# Mutating a nanobody against an archaeal DUF3368 protein

The target was a DUF3368 domain-containing protein from Archaea, possibly a single domain of it, and the binder was a 118-residue nanobody. All structures and outcomes described here came from prediction, not experiment.

Target sequence: METLIRRFENSENIDSKVLEEEIVFLAKNLEILRITGKISNDAFLDAGMIQGGLSIISNLLSQGLKTQDVKGQLKRLKDKSIVLGNSYPELDQLIESMR

Starting nanobody: QVQLQESGGGLVQAGGSLRLSCAASGTISSINYMGWYRQAPGKEREFVATIDRGGSTDYADSVKGRFTISRDNAKNTVYLQMNSLKPEDTAVYYCAVLVSGIRFKFYWGQGTQVTVSS

The predicted pose of the binder on its target:
Amino acid sequence: METLIRRFENSENIDSKVLEEEIVFLAKNLEILRITGKISNDAFLDAGMIQGGLSIISNLLSQGLKTQDVKGQLKRLKDKSIVLGNSYPELDQLIESMR
Amino acid sequence: QVQLQESGGGLVQAGGSLRLSCAASGTISSINYMGWYRQAPGKEREFVATIDRGGSTDYADSVKGRFTISRDNAKNTVYLQMNSLKPEDTAVYYCAVLVSGIRFKFYWGQGTQVTVSS
Repeated sequence: METLIRRFENSENIDSKVLEEEIVFLAKNLEILRITGKISNDAFLDAGMIQGGLSIISNLLSQGLKTQDVKGQLKRLKDKSIVLGNSYPELDQLIESMR
Repeated sequence: QVQLQESGGGLVQAGGSLRLSCAASGTISSINYMGWYRQAPGKEREFVATIDRGGSTDYADSVKGRFTISRDNAKNTVYLQMNSLKPEDTAVYYCAVLVSGIRFKFYWGQGTQVTVSS
């Protein structure tokens, strides 16, 4: 999860279309990992918070917010993704291996 | 099919308190994420507070120490206790909810007005 978020954390201009494509990738592969038993239901639900936060950011950008206006929320999501990685150490690599 | 019902907004004097509620109803398997956002006239919608399924909270710097988010999982309801209100807190407050099932679905509430008079 944190690898995905890092792609945007230092961007001066987050393209909402690019962010939406990453959210679709995340949603699809979390579902696959859950269905195939590669992650637990708890891991899926906890990762959903990061997905939900990214979806809110994407929605706000599409409504006209600037990247500067959402940077704080993105940083908070990055911090949460690091905590998630402590609970599910394999999750980030499992997701990234689906690329 | 999730319906969000927000309540608790209104007019209050500076220094006063309000408690907002957002109840989710309908076909709900699990509520993963709940939060509050606000939009003042002429401004962009901004983050206020979130609470995750484990009860971990996060707040915007402008409301830390004054606002408290909580949730009642049995009622599928999120609350925002707003204390020491300032005129700068005047906004429409929106509930945001992520519902889990086979796939995640995200919902905004319709908003409740909070007006803080000096």

Residues are numbered sequentially along each chain, not by an antibody scheme. Mutations always belong to the binder, and target residues are marked as such.

The starting design lay against a helical surface. In CDR1, N32 hydrogen-bonded to the backbone of target L45. In CDR2, D52 touched target M49, R53 formed salt bridges with target D42 and D46, and D58 paired with target R76. In CDR3, L98 covered target G48 and G52, while F104 reached target F44, L45, G48 and Q51. Binder Y33 and F106 gathered around target I56, along with framework residues Y37 and W108.

Each round mutated the best design so far, called the template, and was judged against it.

## Round 1: D58R

D58R sent predicted binding sharply downward. In CDR2, D58 had formed a salt bridge with target R76, whereas the variant had no reliable placement on the target. Arginine probably turned that attraction into repulsion. The template stayed.

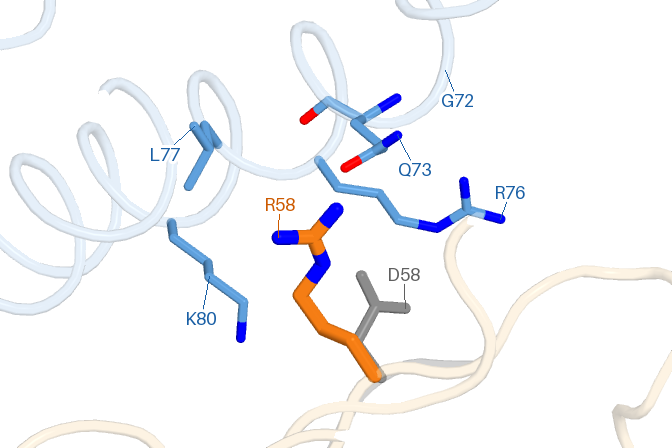
D58R laid onto the earlier pose near target R76 and K80, with the old side chain gray, the new one orange and target residues blue. Dashes in these pictures mark polar contacts in a single prediction; only those that persist from model to model count as bonds in the text.

## Round 2: L98V

The L98V variant was predicted to bind better. This CDR3 residue kept its contact with target G52 but let go of target G48, while binder Y37 gained packing on target L60 and a hydrogen bond to target Q73. Glycines leave a helix face flat, and the shorter valine may have let the binder settle against it. L98V entered the template.

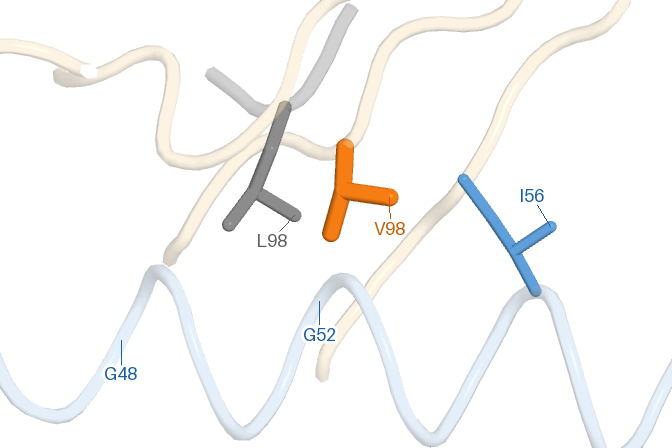
L98V beside target G48, G52 and I56.

## Round 3: V98I

With V98I, computed affinity stayed about where it was. Isoleucine rested on target G52 just as valine had. Both branch close to the backbone, and the extra carbon apparently added little. Valine was kept.

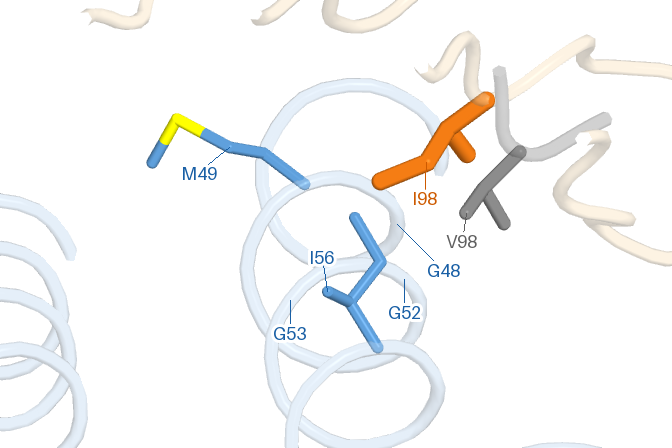
V98I near target G48, G52 and I56.

## Round 4: N32D + R53N

N32D + R53N registered a large drop in predicted affinity. N32 had touched target M49, and R53 had lain against target L45 while pairing with target D46. No dependable pose remained. Adding an acid and removing a base could both be unfavorable near target D46, but their effects could not be separated. Neither was kept.

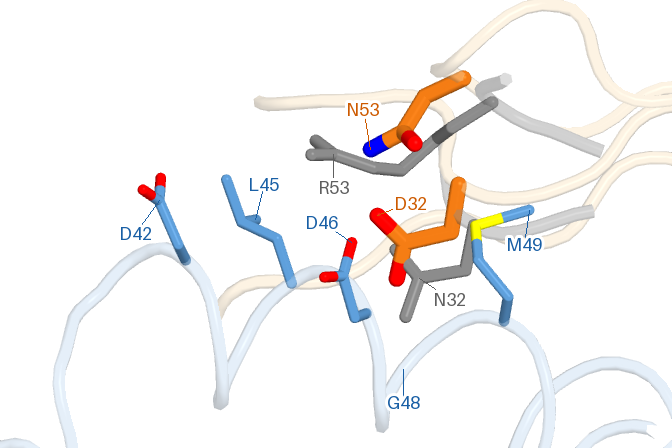
N32D + R53N with target D42, L45, D46 and M49.

## Round 5: D58T + F104L

As for D58T + F104L, the modelled binding was far looser, and the pose became uncertain. Threonine could not reproduce the salt bridge from D58 to target R76, and leucine replaced the CDR3 ring that had touched target Q51. The lost charge was a plausible cause, though not an isolated one. The pair was discarded.

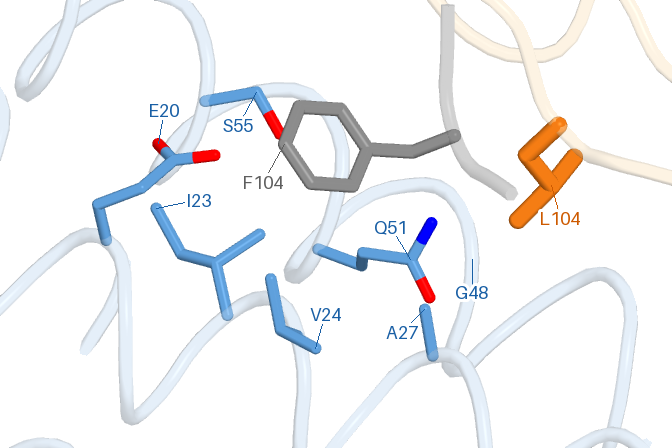
F104L laid onto the earlier pose, near target I23, V24, A27 and Q51.

## Round 6: N32F + V98L

Once N32F + V98L was made, the binder was expected to bind much worse, with no convincing pose. Phenylalanine brought bulk to the CDR1 contact with target M49, and leucine over target G52 undid round 2. Since the starting design had docked with leucine, suspicion fell mainly on the ring. The template stood.

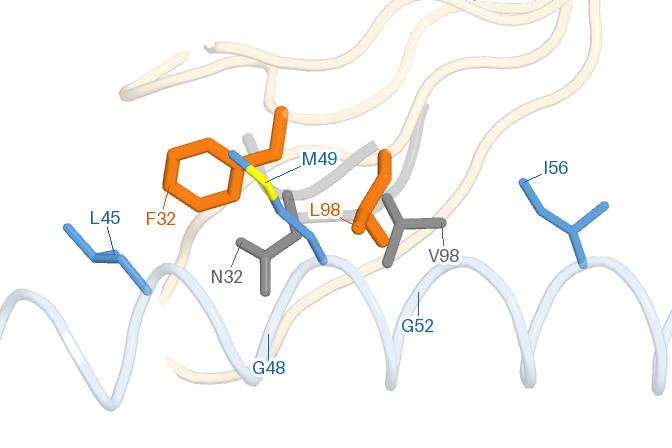
N32F + V98L with target L45, M49 and G52.

## Round 7: R53D + G101F

For R53D + G101F, predicted binding moved far downward, and no pose could be trusted. Aspartate replaced the partner of target D46 with a like charge. G101 had lacked a lasting target contact, but losing its flexibility could have disturbed CDR3. Both mutations were dropped.

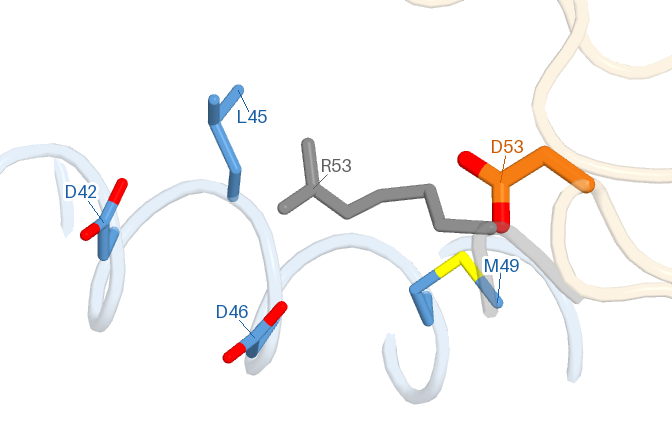
R53D near target D42, L45 and D46.

## Round 8: R53P + T57Y

The R53P + T57Y variant was predicted to bind far worse and found no clear placement. Proline removed the side chain that had met target L45 and D46, and it may have distorted CDR2. T57 had made no consistent target contact, so the tyrosine's part was unclear. Nothing carried forward.

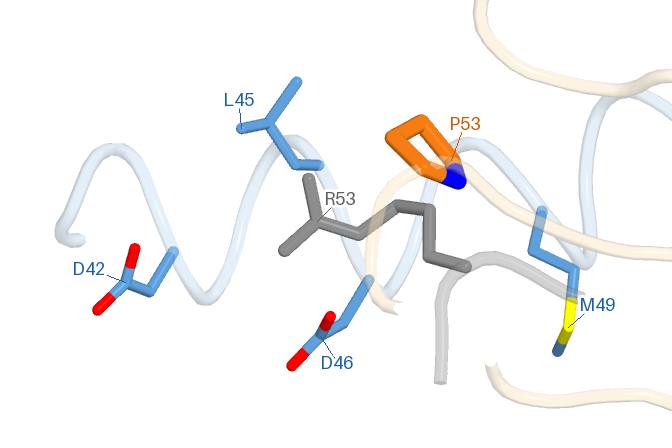
R53P near target D42, L45 and D46.

## Round 9: N32Y

With N32Y, computed affinity fell steeply. Asparagine had sat against target M49, and tyrosine left the binder without a credible pose. This single mutation supported the suspicion from round 6 that an aromatic ring was too large here. N32 stayed.

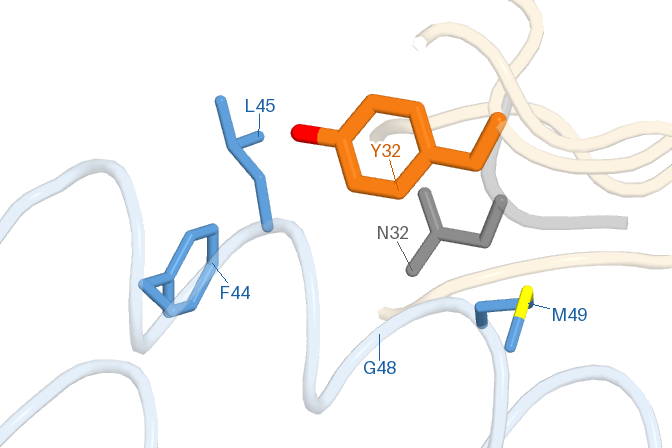
N32Y among target F44, L45, G48 and M49.

## Round 10: S30K + V98L + F106I

S30K + V98L + F106I showed a decline in predicted affinity. K30 lost serine's faint touch on target L45, and L98 stayed on target G52. In CDR3, I106 met target S55 and I56 as well as N59, which phenylalanine had already touched.

The pose shifted, breaking the salt bridge from binder R53 to target D46 and bringing binder E44 near the like-charged target D69. These costs may have outweighed the added packing. The template was unchanged.

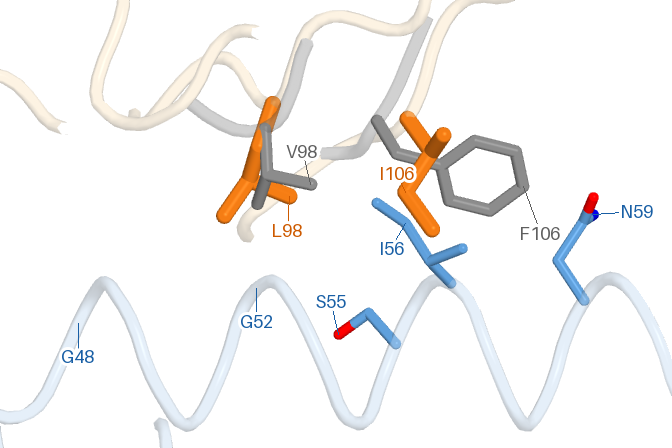
F106I + V98L with target G52, S55, I56 and N59.

## Round 11: D58Q

As for D58Q, the modelled binding was far weaker, with no well-defined pose. Glutamine can form hydrogen bonds but cannot replace the salt bridge to target R76. Because even a neutral replacement fared badly, the negative charge itself seemed to matter. D58 remained.

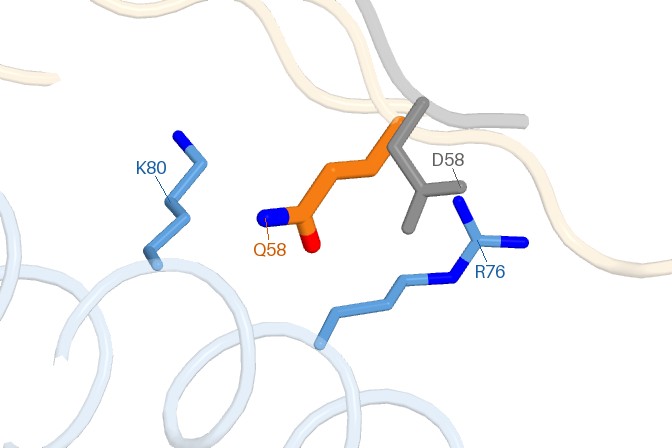
D58Q beside target R76 and K80.

## Round 12: D52N + V98F + F106P

Once D52N + V98F + F106P was made, the binder was expected to bind better. N52 gave up aspartate's salt bridge to target K80 but kept touching target M49, adding packing on target L45 and a hydrogen bond to target D46. A neutral amide plausibly suited that acidic neighbor. F98 spanned target G52 and S55, and P106 lay against target I56 and N59.

The pose shifted too. Binder Y37 lost target L60 and Q73, binder E44 approached target D69, and F104 now rested on target I23, V24 and A27. No single mutation could take the credit, and all three entered the template.

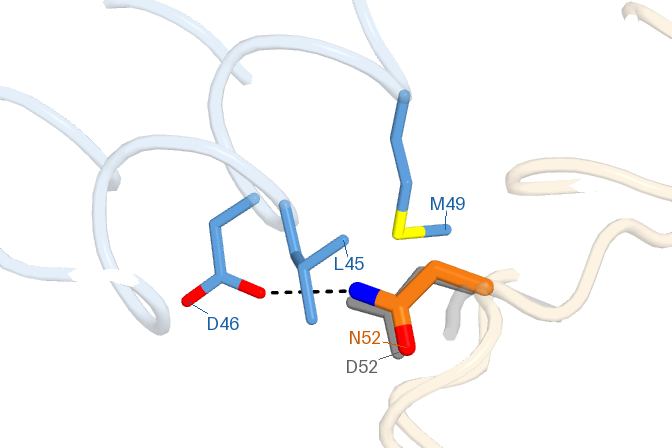
D52N with target L45, D46 and M49, the old binder laid onto the new pose.

## Round 13: N32S + Y59H + F98S

For N32S + Y59H + F98S, predicted binding moved in neither clear direction. S32 lost a marginal touch on target F44 and L45, and H59 preserved a backbone hydrogen bond to target R76. S98 withdrew from target G52 and S55, while binder Y33 gained target G53. The ring at 98 therefore seemed dispensable, but the template was retained.

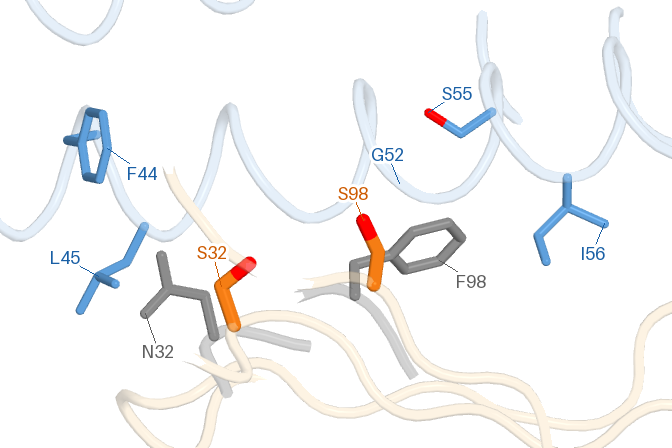
F98S + N32S with target F44, L45, G52 and S55.

## Round 14: F98H + F104M

The F98H + F104M variant was predicted to bind about as well as the template. Histidine stayed on target G52 and hydrogen-bonded to target S55. Methionine covered target I23, V24 and A27 as phenylalanine had, suggesting that this greasy patch did not require a ring. Neither mutation was adopted.

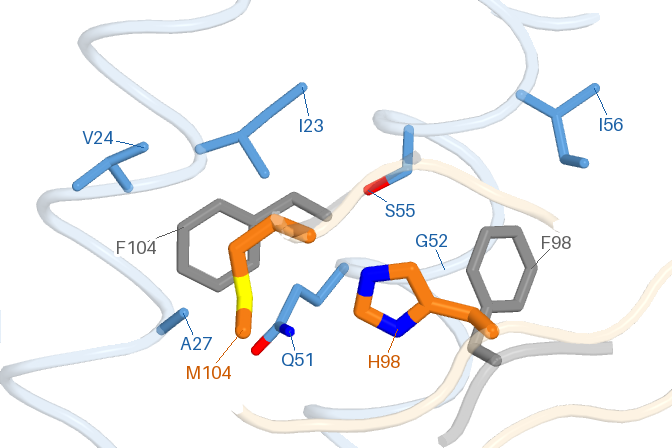
F104M + F98H with target I23, V24, A27, G52 and S55.

## Round 15: F98V + F104V

With F98V + F104V, computed affinity rose greatly. V98 still met target G52 and S55. V104 kept target I23 and V24, released target A27 and made a backbone hydrogen bond to target S55. Binder N32 packed on target L45 and hydrogen-bonded to its backbone, although binder Y59 and D61 lost their links to target R76.

Together, the compact side chains may have let CDR3 and CDR1 seat more snugly. Both valines entered the template.

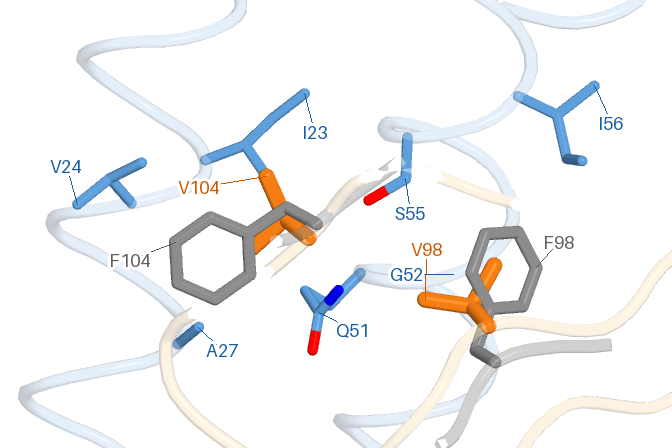
F104V + F98V with target I23, V24, G52 and S55.

## Round 16: D58E + A96F

D58E + A96F registered a large fall in predicted affinity. Glutamate kept the salt bridge to target R76 but no longer packed on target K80. At the base of CDR3, F96 pressed on target I56, which alanine had only grazed. Binder N32 lost its hydrogen bond to target L45, and V98 lost target S55. Either larger side chain could have nudged the binder out of place. Both were set aside.

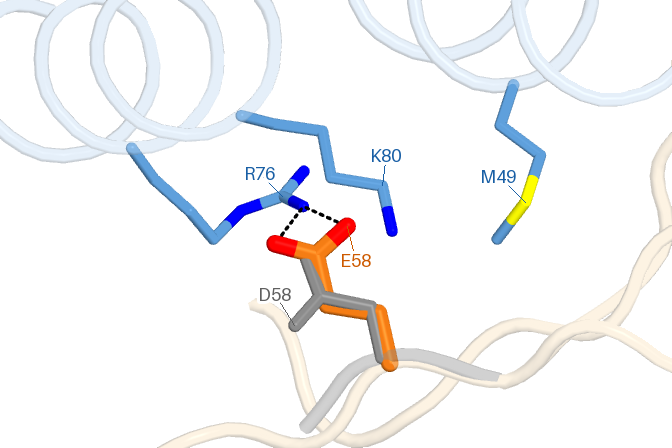
D58E near target M49, R76 and K80.

## Round 17: A96P

As for A96P, the modelled binding was looser. Proline made fuller contact with target I56, and binder R45 gained target L60, but binder N32 lost both its packing and its hydrogen bond at target L45. Extra bulk or a strained backbone at 96 may have tilted CDR1 away. Alanine stayed.

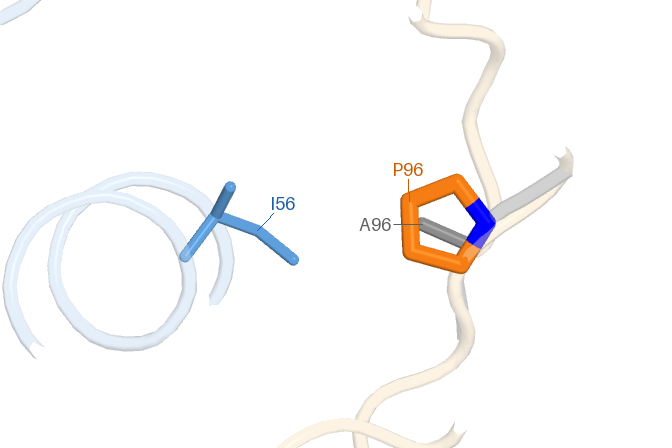
A96P beside target I56.

## Round 18: I51L + V98M

Once I51L + V98M was made, the binder was expected to bind worse. In CDR2, L51 brushed target M49, where isoleucine had held no regular contact. M98 kept target S55 but left target G52, and binder N32 again lost its hold on target L45. Methionine may have fitted the flat surface poorly, though it was not tested alone. The template stood.

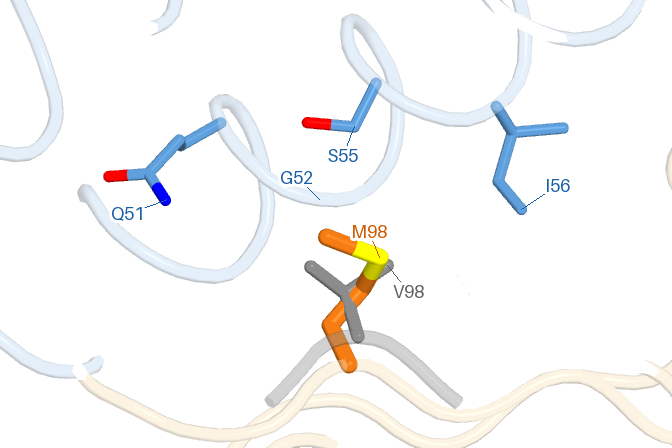
V98M with target Q51, G52, S55 and I56.

## Round 19: V98P + I102S

For V98P + I102S, predicted binding went downward. P98 kept target G52 and exchanged target S55 for I56, while S102 lost a light CDR3 contact with target V24. Binder Y33 moved from target G52 and G53 toward F44, L45 and G48, and binder N32 lost its hydrogen bond. Proline may have reshaped the loop. Neither mutation was kept.

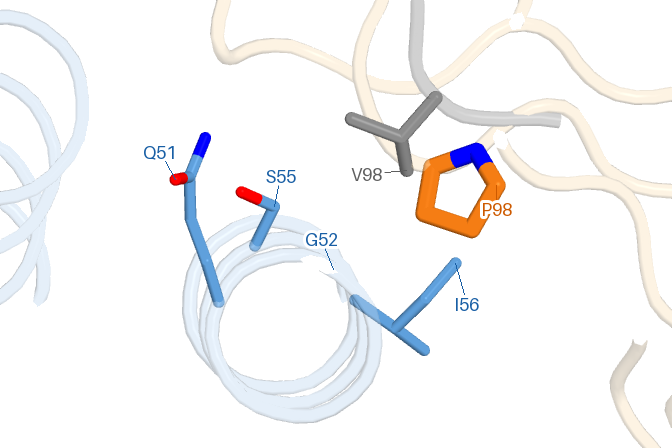
V98P with target G52, S55 and I56.

## The best design and what the predictions favor

The round 15 design was best overall, with a confidently modelled interface and far better predicted binding than the start. It carried D52N + L98V + F104V + F106P.

Final sequence: QVQLQESGGGLVQAGGSLRLSCAASGTISSINYMGWYRQAPGKEREFVATINRGGSTDYADSVKGRFTISRDNAKNTVYLQMNSLKPEDTAVYYCAVVVSGIRVKPYWGQGTQVTVSS

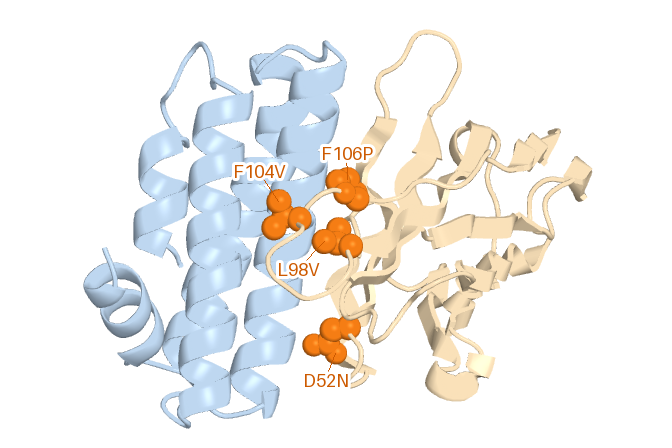
The final complex, with the target pale blue, the binder pale orange and side chains that differ from the start as orange spheres.

The predictions favored compact nonpolar side chains in CDR3: V98 over target G52 and S55, V104 against target I23 and V24, and P106 on target S55, I56 and N59. The last two were tested only alongside other mutations. Binder Y33, Y37 and W108 supplied aromatic packing around target I56, and binder F47 lay on target Q73 and R76.

Among polar contacts, the predictions favored aspartate at binder position 58, facing target R76. Every variant replacing it fared far worse. The best design also had small neutral groups at N32, N52 and S56, hydrogen-bonding to the backbone of target L45 or to target D46. Variants replacing R53 fared badly in the earlier pose, though each carried a second mutation and R53 was absent from the final interface.

The predictions argued against aromatic rings at binder position 32, residues larger than alanine at 96, and loss of the charge at 58. They also disfavored new packing that came at the cost of the hydrogen bond from binder N32 to target L45.